Scientist: How does a binder grip a helical surface where greasy side chains lie among acidic ones and exposed backbone? Burying the grease pays, but stripping water from polar groups has a cost. Our target is a carrier domain-containing protein from Bacillota: MKELMEILEDLLPGIPLEGRTDLVESGDLDSMTILNLISDISDEFDVEIPVSEVVPENFQSPEAIMALIEKLQ

The starting nanobody is: QVQLQESGGGLVQAGGSLRLSCAASGSVSDFAVAGWYRQAPGKEREQVAGIFVNGSTVYADSVKGRFTISRDNDTVYLQMNSLKPEDTAVYYCAAAFADERSGYRLYIYWGQGTQVTVSS

Predicted structure:
């Protein structure tokens, strides 16, 4: 989780992350940022995210993103 | 190498419509996620619309109800209705592709941009 939060803070500077469940819906985490996030997660956690998992619900919160990572490890 | 090519931009009067297309050159499987972005002079680039592999869409509040993002196999569209002068910007498409030959690693591709100008 700490490593994920560092990645998110780098990608979304100045965006509050605590308790968020609407990162994609709000527009803070847009499609381009999701692509960069996938690249950074793949490198940090040594996972490959399948195309089928690239859906809004997996990226709405830091907790949802971490759950996706843990599922793929 | 995959390249994205935008088309459909131009000059239109307020209240008019344009349809932007973004096509991949070369052989690609499917978009994992794609989006349309715009940048007006003196402003930061913003996401206008995004579409995910499952068909889910997201829109900026400023365009909801007026713009529709859609896709077929390797082409992404943006239907822009009820255009306003505030929509004037360079519009960019961006997409991630997974290629079987690349081992399903997603790569990010950007178009070069197409100008949309809405006159009053």
């Amino acid at each position: 989780m700490k490593e994920l939060m560092e990645i998110l803070e780098d990608l979304l500077p100045g965006i509050p992350l605590e308790g968020r469940t609407d990162l994609v819906e709000s527009g803070d985490l847009d499609s381009m940022t999701i692509l960069n996030l996938i690249s950074d997660i793949s490198d940090e956690f040594d996972v490959e995210i399948p195309v089928s998992e690239v859906v809004p619900e997996n990226f709405q919160s830091p907790e949802a993103i971490m759950a996706l990572i843990e599922k793929l490890q | 190498q995959v390249q994205l090519q935008e088309s459909g931009g131009g000059l239109v009067q307020a209240g008019g419509s344009l349809r932007l297309s973004c096509a991949a050159s070369g052989s690609v499987s499917d978009f994992a996620v794609a989006g349309w972005y715009r940048q007006a002079p003196g402003k930061e680039r913003e996401q206008v619309a995004g579409i995910f592999v499952n068909g889910s869409t997201v829109y900026a509040d400023s365009v909801k109800g007026r713009f529709t993002i859609s896709r077929d196999n390797d082409t992404v569209y943006l239907q822009m209705n009820s255009l306003k002068p505030e929509d004037t910007a360079v519009y960019y498409c961006a997409a991630a592709f997974a290629d079987e030959r690349s081992g399903y690693r997603l790569y990010i591709y950007w178009g070069q941009g197409t100008q949309v100008t809405v006159s009053s």

Colleague: We can follow swaps in the nanobody, comparing each design with the best so far, the template. Numbering is sequential along each chain, not an antibody scheme. All structures and binding effects here are computed, with no experimental test.

Scientist: What about G to Y at position 103, in CDR3, where glycine grazes target E48?

Colleague: It is predicted to be tolerated, with no net gain, so the template stays. The ring finds no lasting partner.

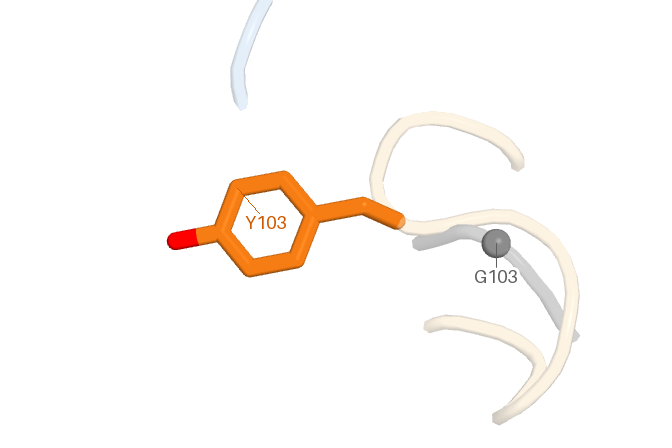
G to Y at position 103, old side chain gray and new orange, with no target residue (blue in close-ups) near enough to draw. Dashes in these pictures mark polar contacts in a single prediction; the text follows the consensus of the predictions, so the two can differ.

Scientist: And V to I at position 33, in CDR1, with F to K at position 52, in CDR2? V33 touches target S31, L35 and V54; F52 covers target V24, I34, V54, V55 and P56.

Colleague: The pair is predicted to be severely damaging, and no reliable pose emerges. Charge on that hydrophobic patch is a plausible cause, though the swaps aren't separated.

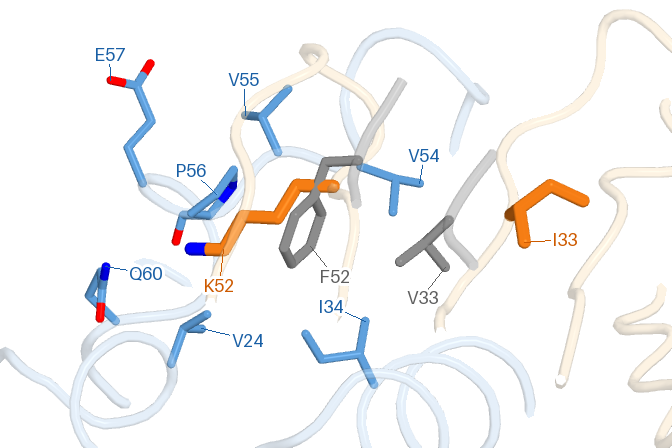
The swaps at 33 and 52, overlaid on the template's pose near target V24, I34 and V54 to E57.

Scientist: What of A to W at position 98, in CDR3, which brushes target V51?

Colleague: Binding is predicted to be about unchanged. Tryptophan rests on V51, but binder A32 loses that contact, perhaps cancelling the benefit. We leave it out.

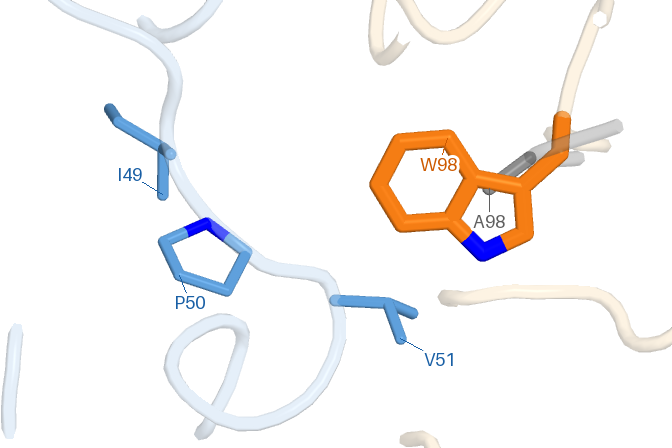
A to W at position 98, beside target I49, P50 and V51.

Scientist: A to I at position 34? That CDR1 alanine hardly reaches target S31.

Colleague: It is predicted to be neutral and isn't kept. The added bulk makes no steady target contact.

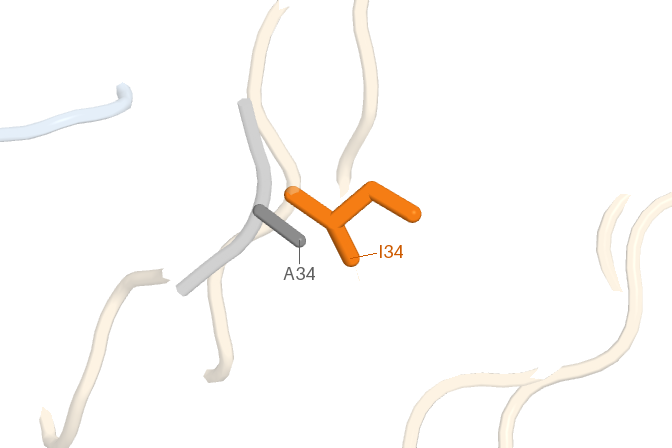
A to I at position 34, with no target residue near enough to draw.

Scientist: In CDR3, what about R to A at position 105 with L to Y at position 106? R105 skims target D43, and L106 lies against target I38.

Colleague: Together they are predicted to improve binding, and become the template. A105 has no stable contact. Y106 spreads across target L35, I38, V51 and V54 and hydrogen-bonds to the backbone of I49 and V51. A ring with a hydroxyl seems suited to this mixed surface, although removing arginine may contribute.

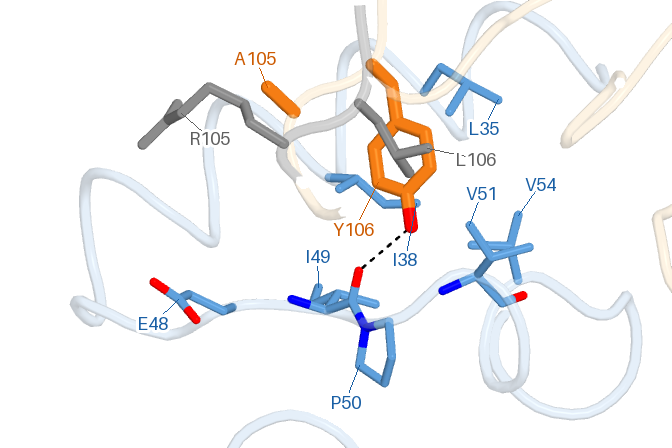
The swaps at 105 and 106, with target L35, I38, E48 to V51, and V54.

Scientist: S to D at position 56, where CDR2 meets target P56?

Colleague: It is predicted to be tolerated, without advantage. Aspartate keeps that contact and adds none, so serine stays.

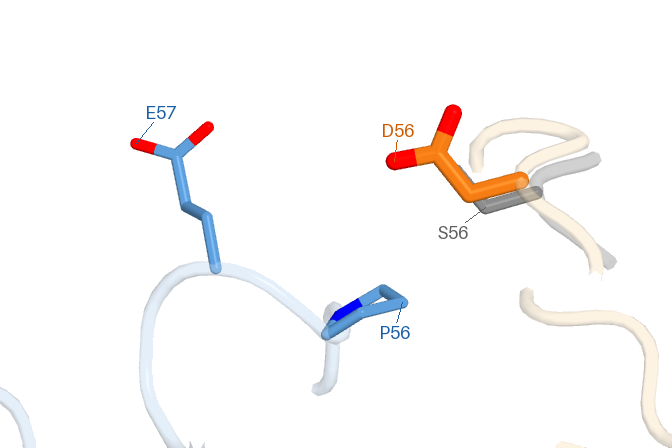
S to D at position 56, beside target P56 and E57.

Scientist: How about A to K at position 32 with Y to H at position 106? A32, in CDR1, now grazes target V51, while Y106 has its packing and backbone bonds.

Colleague: That is a large predicted loss, without a dependable pose. Histidine may be too short and polar to replace tyrosine, or lysine may sit badly near V51.

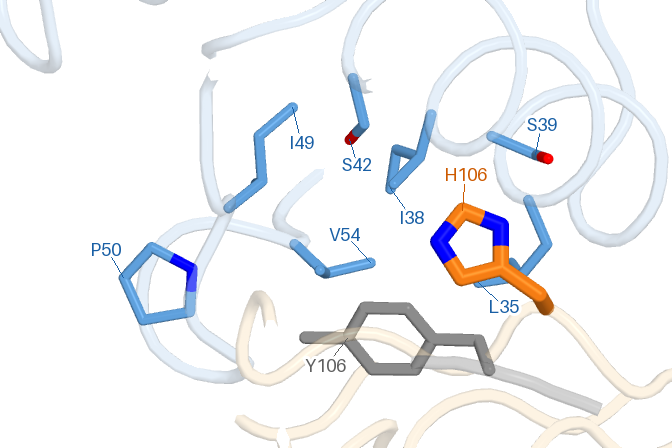
Y to H at position 106, overlaid on the template's pose near target L35, I38, I49, P50 and V54.

Scientist: And V to E at position 53 with Y to A at position 106? CDR2's V53 shares target V51 with that tyrosine.

Colleague: They are predicted to destabilize the complex greatly, leaving its arrangement uncertain. Losing the ring and bringing charge toward a valine could both hurt.

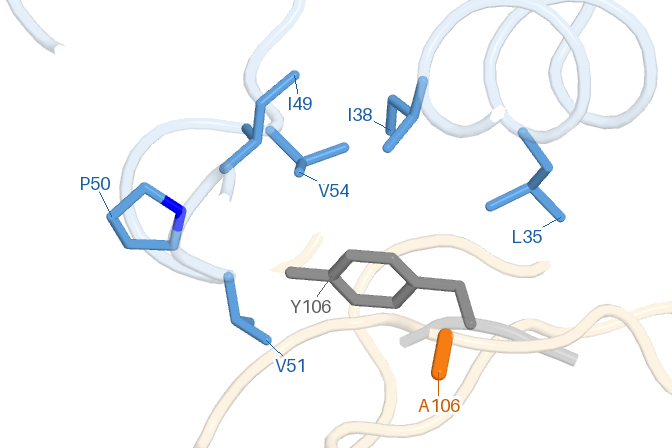
Y to A at position 106, with target L35, I38, I49 to V51, and V54.

Scientist: What about Y to I at position 106 alone, from those same contacts?

Colleague: It is predicted to weaken binding. Isoleucine only brushes target L35 and lacks the backbone bonds. This isolates the position, and suggests that hydrophobicity cannot replace tyrosine's reach and hydroxyl.

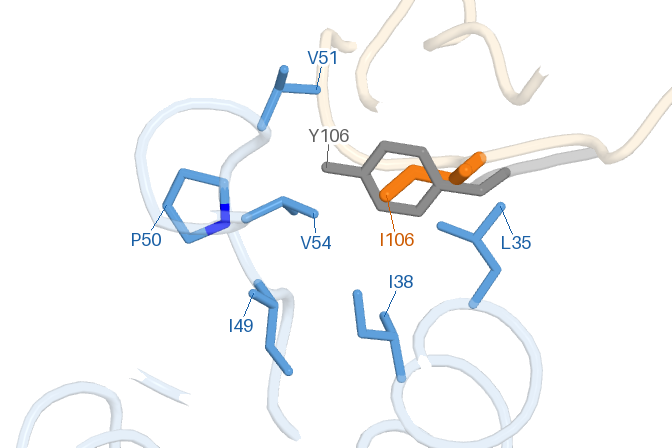
Y to I at position 106, with target L35, I38, I49 to V51, and V54.

Scientist: I to G at position 108? This CDR3 isoleucine presses on target M32 and L35.

Colleague: The swap is predicted to be advantageous, and joins the template. Glycine scarcely touches either residue, but binder Y37 and the backbone of binder A34 gain hydrogen bonds to target S31. Removing bulk may let the surfaces settle together.

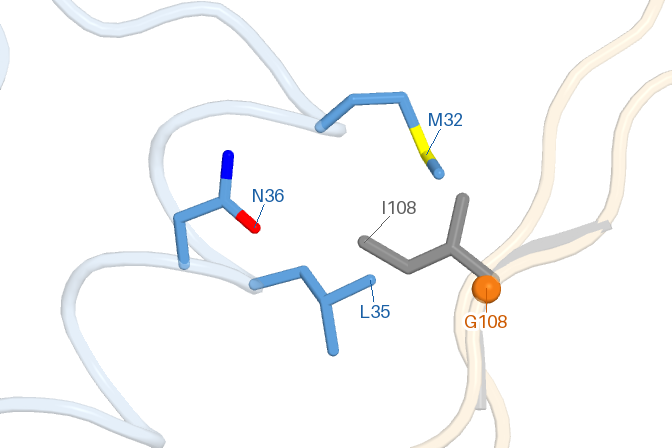
I to G at position 108, near target M32, L35 and N36.

Scientist: F to S at position 52, where the ring spans target V24, I34 and V54 to P56?

Colleague: Binding is predicted to weaken sharply. Serine only skims V54 to P56, and a salt bridge between binder K64 and target E25 disappears. The patch apparently needs a broad nonpolar cover.

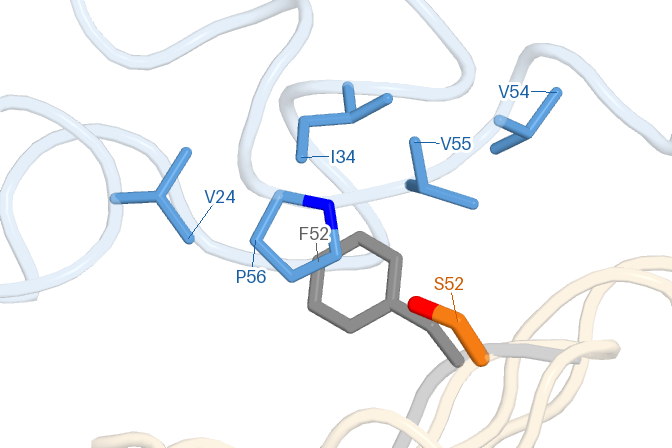
F to S at position 52, with target V24, I34 and V54 to P56.

Scientist: Then F to W at position 52 with Y to N at position 106? F52 covers that patch; Y106 now also packs against target I49 and bonds to P50's backbone.

Colleague: The combination is predicted to be very damaging. W52 retains the patch and adds target F59, but N106 holds nothing steadily, and the salt bridge goes. Losing tyrosine is the likelier cause, so tryptophan's own effect remains open.

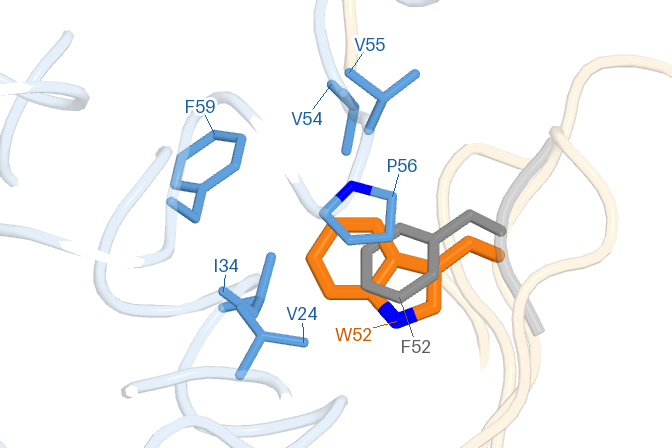
F to W at position 52, with target V24, I34, V54 to P56, and F59.

Scientist: N to D at position 54 with Y to K at position 106? N54, in CDR2, touches target V55, and Y106 sits as before.

Colleague: They are predicted to impair binding. D54 keeps its contact, while K106 merely grazes target L35. Binder G103 gains a backbone bond to target V51, seemingly too little to replace the tyrosine.

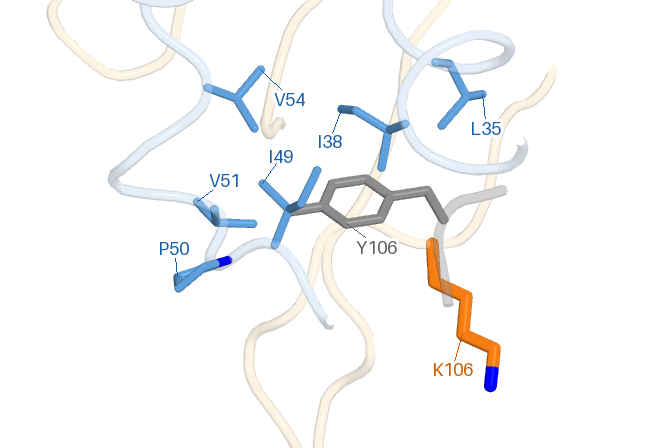
Y to K at position 106, with target L35, I38, I49 to V51, and V54.

Scientist: What about A to I at position 32 with Y to A at position 104? A32 now meets target V54, and CDR3's Y104 lies along target E48, I49 and P50.

Colleague: It's a predicted loss. I32 reaches both V51 and V54, but A104 retains only E48, and binder Y106 slips off V54. Uncovering the target loop may outweigh the added packing.

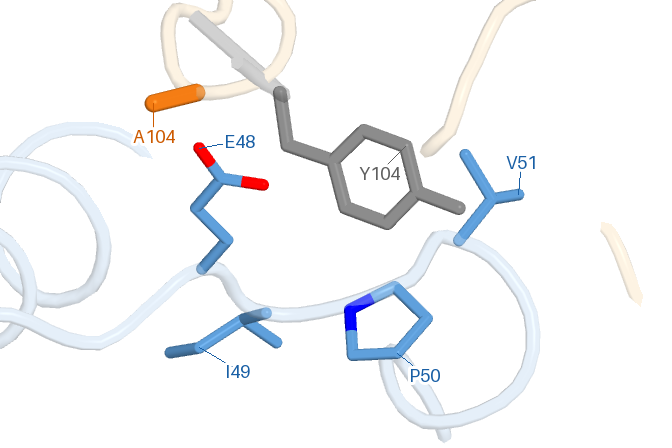
Y to A at position 104, beside target E48 to V51.

Scientist: G to S at position 108, where glycine lightly touches target M32 and L35?

Colleague: That is predicted to destabilize the complex. Serine grazes only M32, and the bonds from binder A34 and Y37 to target S31 vanish. They were missing with isoleucine too, suggesting that even a small side chain hinders the fit.

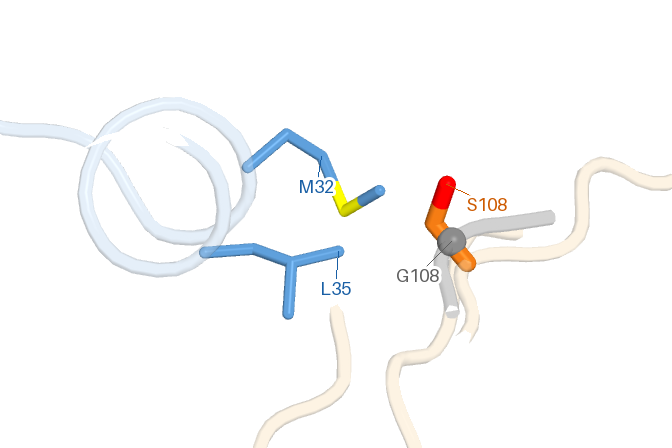
G to S at position 108, near target M32 and L35.

Scientist: A to G at position 96, where CDR3 rests on target L35?

Colleague: It is predicted to strengthen binding, and is carried forward. Glycine hardly meets L35, but binder V33 now packs there, and binder A32 reaches target V51. The extra room may help CDR1 seat itself.

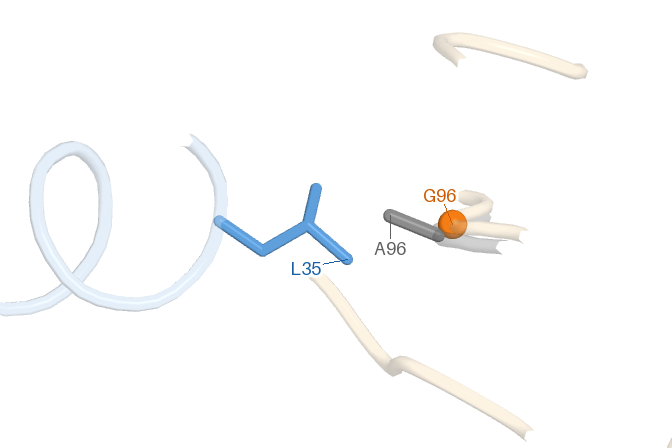
A to G at position 96, beside target L35.

Scientist: F to M at position 52 with G to R at position 103? F52 still covers its patch, and G103 brushes target E48.

Colleague: This design is predicted to impair binding. R103 forms a salt bridge with E48, but M52 gives up target V24 and V54. An exposed charge pair probably cannot repay the lost ring packing.

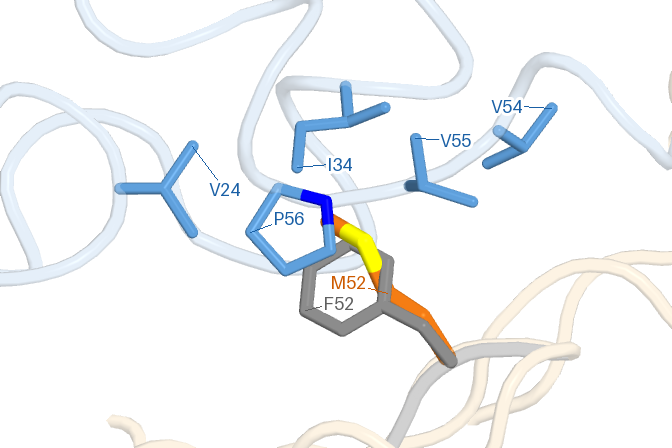
F to M at position 52, with target V24, I34 and V54 to P56.

Scientist: A to L at position 95 with G to P at position 96? Both CDR3 residues skim target L35, and A95 also skims M32.

Colleague: The predicted loss is large. L95 finds no steady partner. P96 packs on M32 and L35, yet binder A34 loses its bond to target S31. Crowding or a constrained backbone could be responsible.

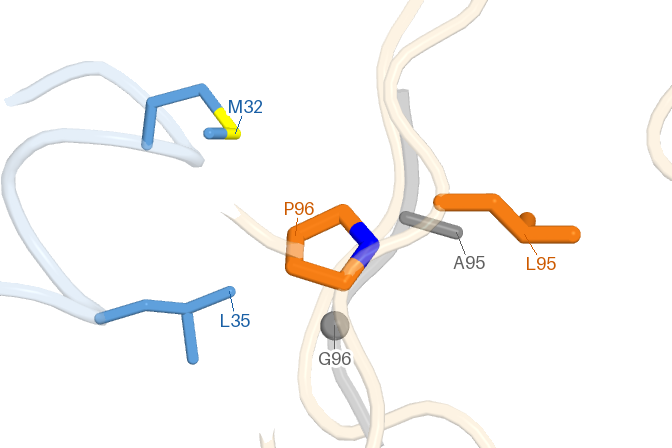
The swaps at 95 and 96, near target M32 and L35.

Scientist: And V to I at position 33 with Y to W at position 104? V33 touches target S31 and L35; Y104 lines target E48 to P50.

Colleague: They are predicted to stabilize the complex, and both are kept. I33 adds target I34 and V54, while W104 extends to V51. Either may help by burying more nonpolar surface. I33's presence here also points toward lysine at 52 as the earlier problem.

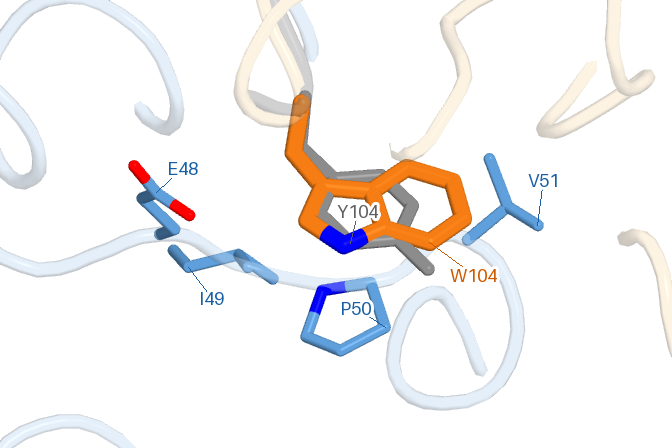
Y to W at position 104, beside target E48 to V51.

Scientist: Which design comes out best overall?

Colleague: That one, a large predicted gain over the start, with a confidently modelled interface. It carries I33, G96, W104, A105, Y106 and G108: QVQLQESGGGLVQAGGSLRLSCAASGSVSDFAIAGWYRQAPGKEREQVAGIFVNGSTVYADSVKGRFTISRDNDTVYLQMNSLKPEDTAVYYCAAGFADERSGWAYYGYWGQGTQVTVSS

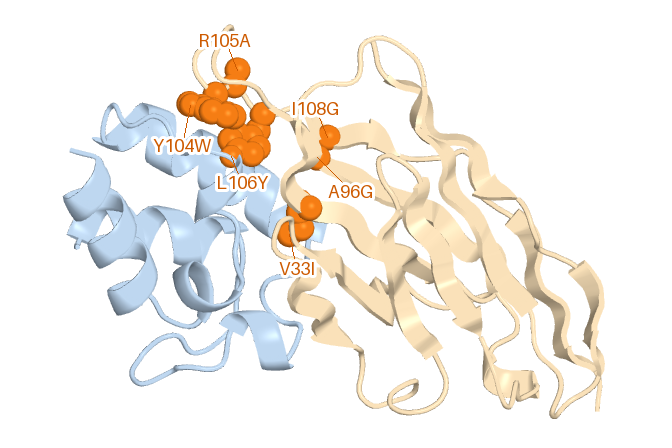
The final complex, target pale blue and binder pale orange, with side chains that differ from the start as orange spheres.

Scientist: So what does this target want from a binder?

Colleague: The predictions favor aromatic cover: F52 on the target patch around I34 and V55, a large ring at 104 along the target's E48 to V51 loop, and Y106 joining hydrophobic packing to backbone hydrogen bonds. A branched nonpolar residue fits at 33. Framework Y37, Q47 and W110, never varied, hold the target's D30 to M32 stretch.

They also favor glycine at 96 and 108, apparently leaving room near target M32 and L35. They argue against bulk there, against small or charged residues at 52, and against giving up tyrosine at 106, even when a design gains contacts elsewhere.